Side-chain changes in a nanobody against an archaeal ribonuclease P protein

The starting design was a 125-residue nanobody, with all its CDRs facing ribonuclease P protein component 2 from an unclassified Candidatus Bathyarchaeota.

Target: MPVRGIRRRYLLFNVSTESTPPEKAIWETLRDSILTLYGSKGLSLIDPNLIEYNVETRNGIVRCTHDTERFLRASLASIVNISCTPAAVRIQRTSGTIKALRKKAGIEKPKKEARS

Starting nanobody: QVQLVETGGGLVQAGGSLRLSCAASGRTSSILIMAWFRQAPGTEREFVALITRRGRSSYADSVKGRFVISRDNDKNMAYLQMNSLKSEDTAIYYCGAIAEPRAVPFDNPEGYDYWGQGTQVTVSS

Numbering runs sequentially along each chain, without an antibody scheme. All structures and binding effects here are model predictions, and experiments might show otherwise.

CDR3 lay along the target's helical residues L37, Y38, G42 and L45. The target's F71 was surrounded by the binder's L32 and I33 from CDR1 and I98, P101 and F106 from CDR3, while binder E100 formed a salt bridge with target R70. CDR2 reached from the target's L45 to a polar patch comprising R7, H66 and D67. Each variant was compared with the best design so far, called the reference.

The first change, R54E in CDR2, was predicted to strengthen binding. The arginine had sat close to the target's R7, positive against positive. Glutamate formed a salt bridge with R7 and a hydrogen bond to H66, keeping the backbone hydrogen bond to D67. Replacing repulsion with attraction probably outweighed having the acidic D67 nearby. This variant became the reference.

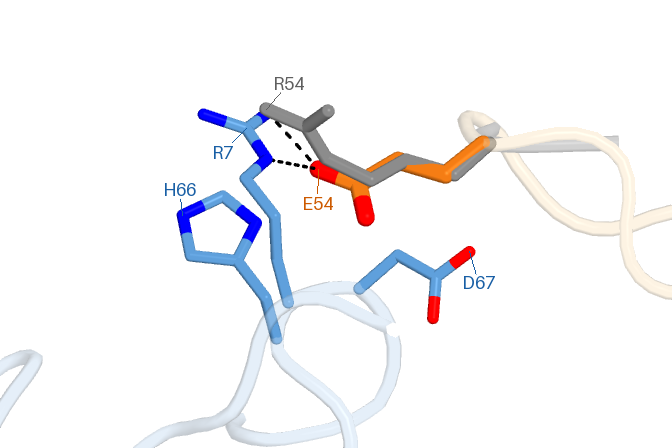
R54E beside target R7, H66 and D67, with the old side chain gray, the new one orange and target residues blue. These views use one predicted model apiece and draw its polar contacts as dashes; a bond that most other predictions lack is treated as absent in the text.

With F106L in CDR3, predicted binding was essentially unchanged. Leucine still touched the target's Y38, G42 and F71 but no longer reached L45, suggesting that a smaller hydrophobic residue could serve here. The reference kept phenylalanine.

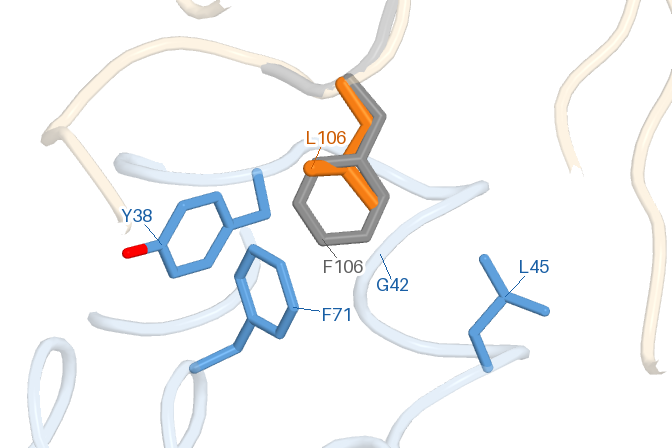
F106L with target Y38, G42, L45 and F71.

L32I, in CDR1, was predicted to weaken binding and was dropped. Leucine had rested against the target's R70 and F71, whereas isoleucine met only F71, and binder T52 also lost touch with target L45. Branching closer to the backbone may have cost the reach to R70.

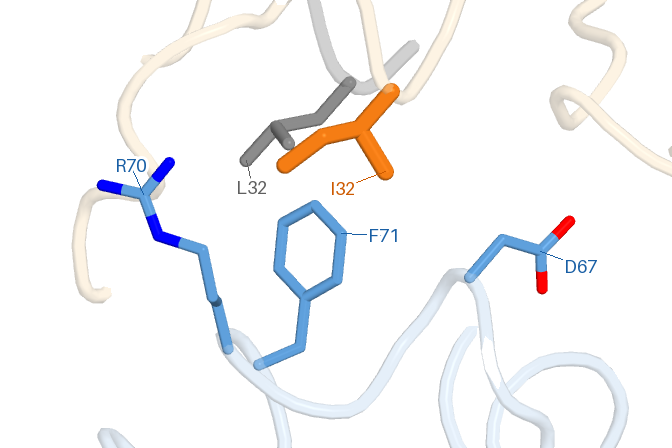
L32I near target D67, R70 and F71.

For Y59K/D107K, in CDR2 and CDR3, predicted binding was weaker, and the nanobody sat differently. Both original residues had grazed the target's K41, but neither lysine made a lasting contact. Added positive charge near K41 could be responsible, though the two changes could not be separated. Neither was kept.

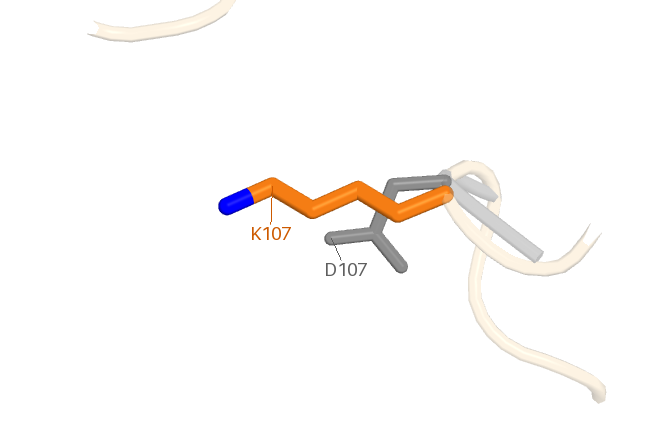
D107K, with the old binder overlaid on the new pose and no target residue close enough to draw.

L50K/F106W was predicted to weaken binding greatly, and the complex could not be modelled reliably. In the reference, which stayed in place, both L50 in CDR2 and F106 touched the target's L45. The pair put a charge and a larger ring into this hydrophobic area, and this variant alone could not show which mattered.

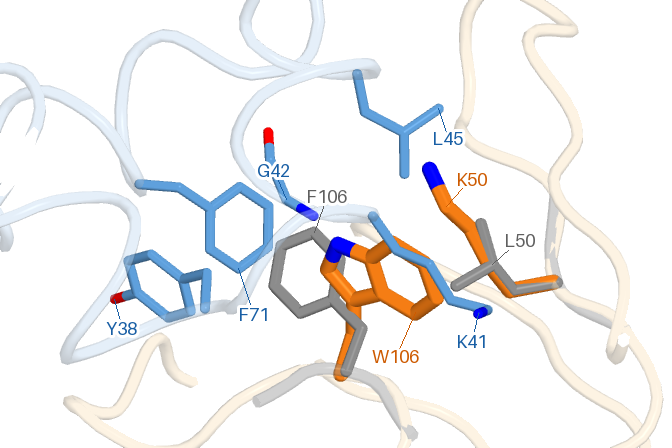
L50K/F106W overlaid on the earlier pose, with target Y38, K41, G42, L45 and F71.

P105F in CDR3 made no appreciable difference to predicted binding and was not adopted. Phenylalanine kept proline's contacts with target L37 and Y38, adding one with G39 and a backbone hydrogen bond to L37. The extra contacts brought no evident benefit.

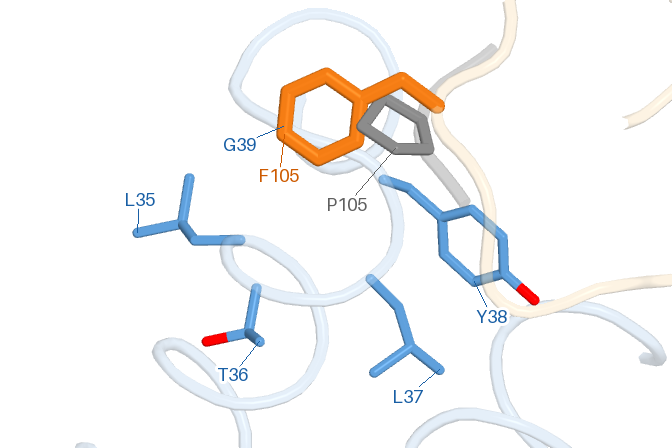
P105F beside target L37, Y38 and G39.

E54H gave weaker predicted binding, so glutamate stayed. Histidine remained against the target's H66 and D67 but lost the salt bridge to R7 and the hydrogen bonds to H66 and D67. Since both arginine and histidine fared worse than glutamate, a negative charge facing R7 appeared to be what counted.

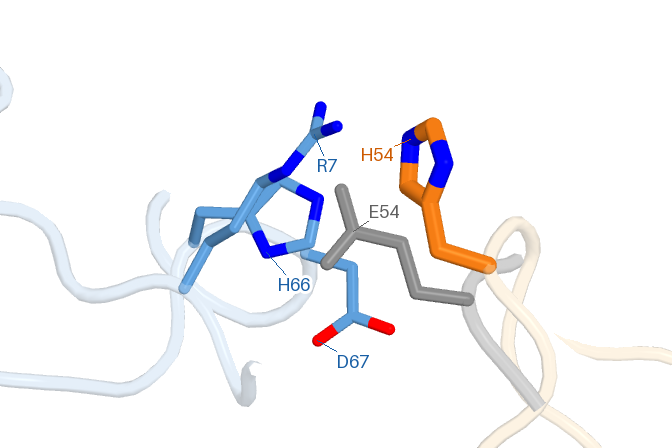
E54H with target R7, H66 and D67.

Predicted binding was much weaker with L32F/S58R, which was discarded. Like isoleucine, phenylalanine at 32 touched target F71 but not R70. In CDR2, arginine kept serine's contact with target K41, reached L45 and hydrogen-bonded to S44. However, the binder's I33 and I98 came away from F71, and E54 lost its backbone bond to D67. Either change might have disturbed the fit.

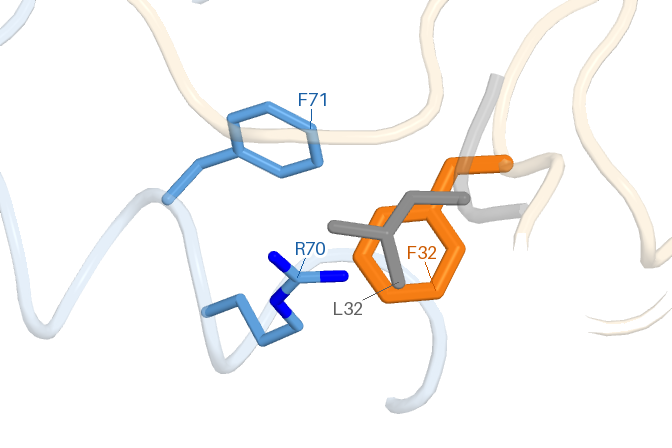
L32F next to target R70 and F71.

S58T left predicted binding about level and was not retained. Threonine lay against the target's K41 as serine had, so there seemed to be room for its extra methyl group.

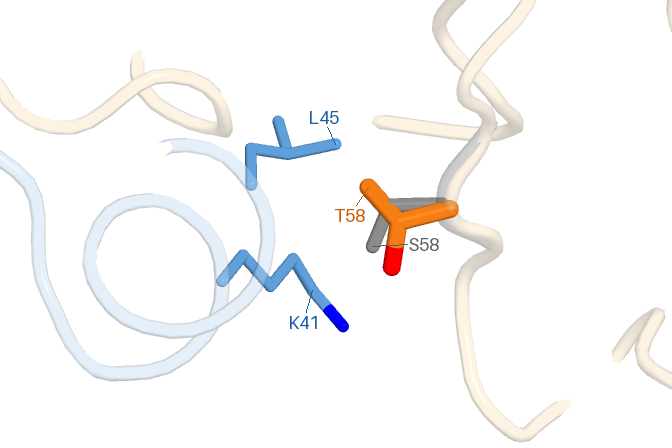
S58T near target K41 and L45.

The CDR3 pair P101Y/F106I was predicted to weaken binding sharply and was set aside. Tyrosine kept proline's contact with target F71 but exchanged R70 for A74. Isoleucine lost Y38 and F71, lying instead against K41, G42 and L45, and binder A99 lost its backbone hydrogen bond to target R70. Losing proline's rigidity, losing the ring at 106, or both could have unsettled the loop.

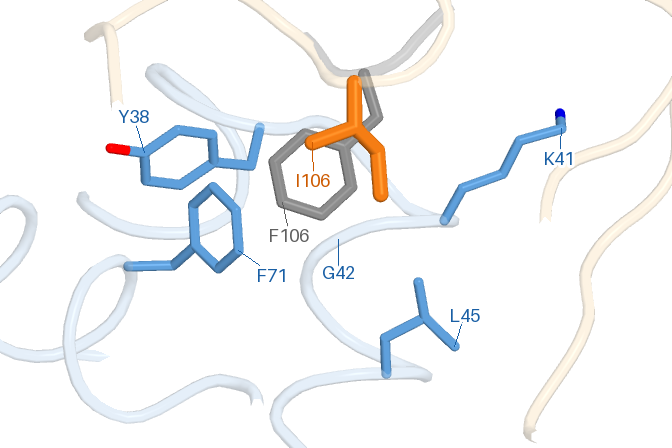
F106I with target Y38, K41, G42, L45 and F71.

F106W on its own was predicted to strengthen binding and joined R54E in the reference. Tryptophan preserved the contacts with target Y38, G42, L45 and F71 and extended to I46, while binder L50 lost its contact with L45. The broader ring probably filled this hydrophobic site more completely. The result also implicated L50K, alone or combined with tryptophan, in that pair's earlier collapse.

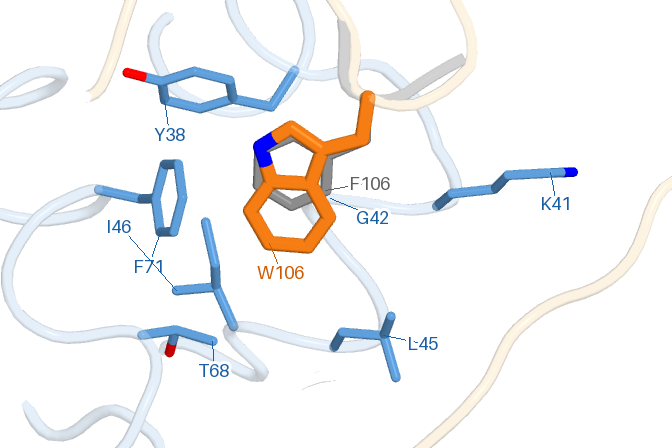
F106W among target Y38, G42, L45, I46 and F71.

A103I in CDR3 made predicted binding much weaker, and alanine stayed. Both side chains touched the target's L37, and the small shifts elsewhere did not explain so large a loss. A bulky, branched residue may have suited the loop's shape poorly.

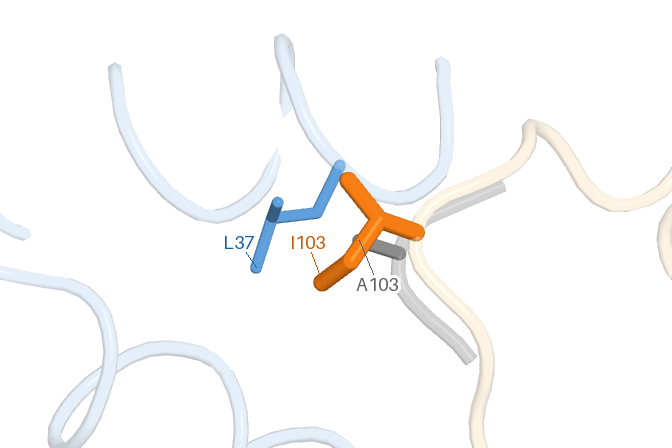
A103I against target L37.

With S58A, predicted binding hardly moved, and the reference stood. Alanine still met the target's K41, with which binder D107 now formed a salt bridge. The serine hydroxyl seemed dispensable in this background.

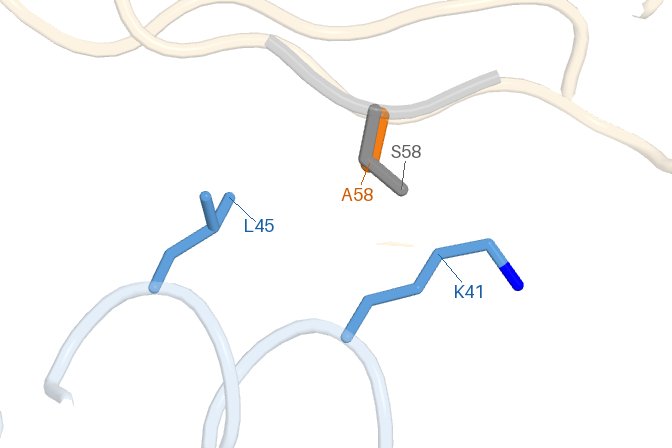
S58A near target K41 and L45.

A103P/G111A, both in CDR3, also left predicted binding much as it was and was not carried forward. Proline kept the contact with target L37, and neither residue at 111 engaged the target steadily. In this pairing at least, position 103 accepted a compact ring.

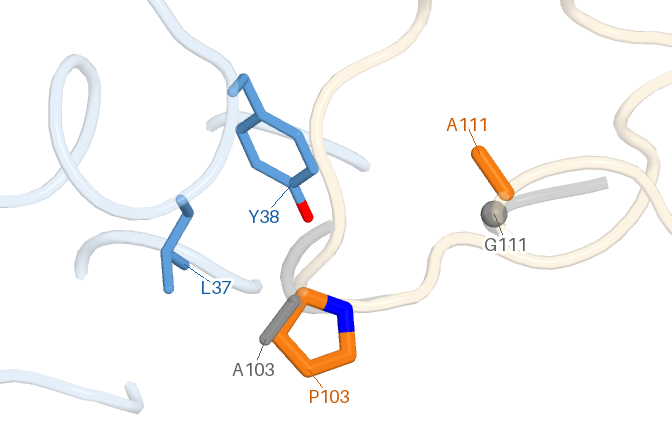
A103P/G111A, with target L37 and Y38.

S58D had no clear effect on predicted binding, so serine remained. Aspartate added a salt bridge to the existing contact with target K41. The cost of taking these charges partly out of water may have offset their attraction.

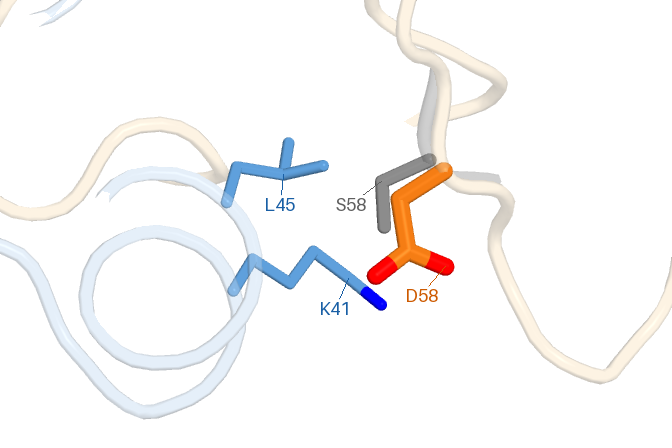
S58D with target K41 and L45.

For V104A/N108S in CDR3, predicted binding was stronger, and both changes entered the reference. Alanine kept valine's backbone hydrogen bond with target L37, and position 108 had no stable target contact before or after. Elsewhere, the binder's L50 came against target K41, S58 hydrogen-bonded to K41 and P101 reached A74, while P105 left Y38. The smaller side chains may have let the loop settle differently, but neither could be credited alone.

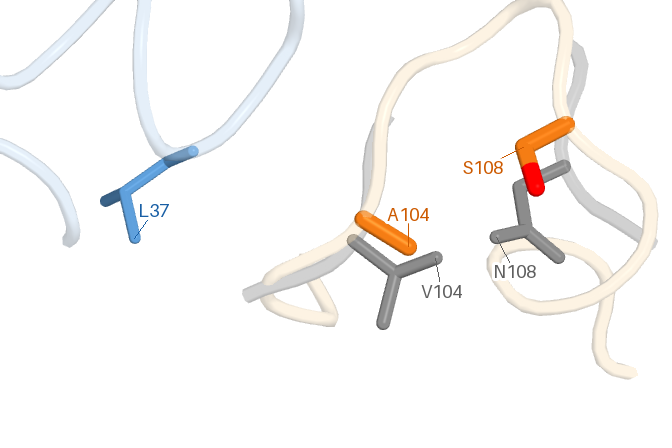
V104A/N108S, with target L37.

P101M/D107R was predicted to weaken binding severely, gave no trustworthy arrangement of the complex and was dropped. Proline had nestled against the target's R70, F71 and A74, with a backbone hydrogen bond to Y38, and aspartate had touched K41. A more flexible loop and a positive charge near K41 were both plausible causes.

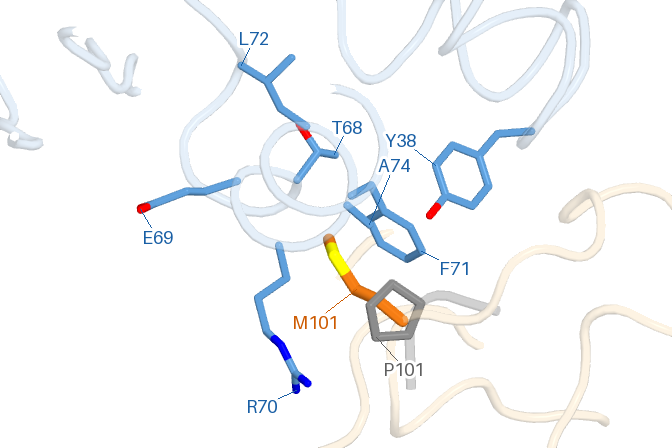
P101M overlaid on the earlier pose, near target Y38, R70, F71 and A74.

Y59V left predicted binding about the same and was not adopted. Position 59 hydrogen-bonded to the target's K41 through its backbone, which valine could do as readily as tyrosine.

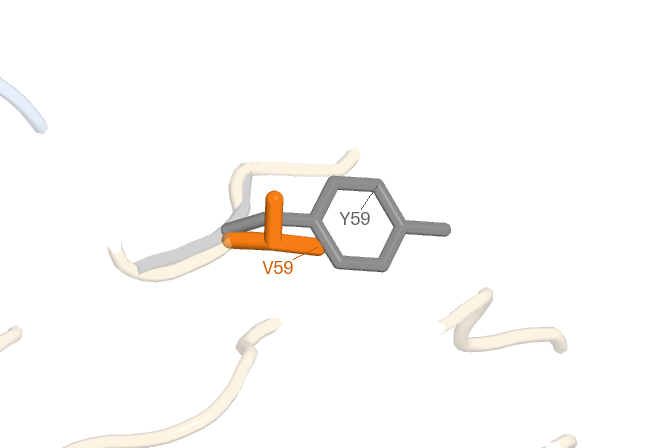
Y59V, with no target residue close enough to draw.

The best design overall was R54E/V104A/F106W/N108S, with a confidently modelled interface and much stronger predicted binding than the start.

Final nanobody: QVQLVETGGGLVQAGGSLRLSCAASGRTSSILIMAWFRQAPGTEREFVALITREGRSSYADSVKGRFVISRDNDKNMAYLQMNSLKSEDTAIYYCGAIAEPRAAPWDSPEGYDYWGQGTQVTVSS

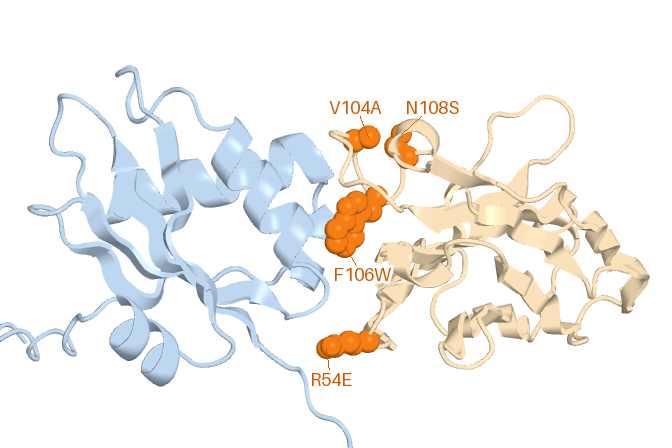
The final complex, with the target pale blue, the binder pale orange and side chains that differ from the start as orange spheres.

Taken together, the predictions favored a hydrophobic core beside a charge-matched polar patch. Tryptophan at binder position 106 best covered the target's Y38, G42, L45, I46 and F71, and glutamate at 54 best complemented R7 and H66. Leucine at 32 and proline at 101 bridged target R70 and F71, supported by the binder's I33, I98 and E100, although these supporting residues were never varied. Near target L37, the predictions favored a compact residue at 103, and alanine at 104 together with serine at 108. Position 58 tolerated several small side chains, and the single changes at 59 and 105 mattered little.

The predictions argued against arginine or histidine at 54 and isoleucine at 32 or 103. Every variant that replaced P101, or added lysine or arginine near the target's K41 and L45, also had weaker predicted binding, though those warnings rest on paired changes.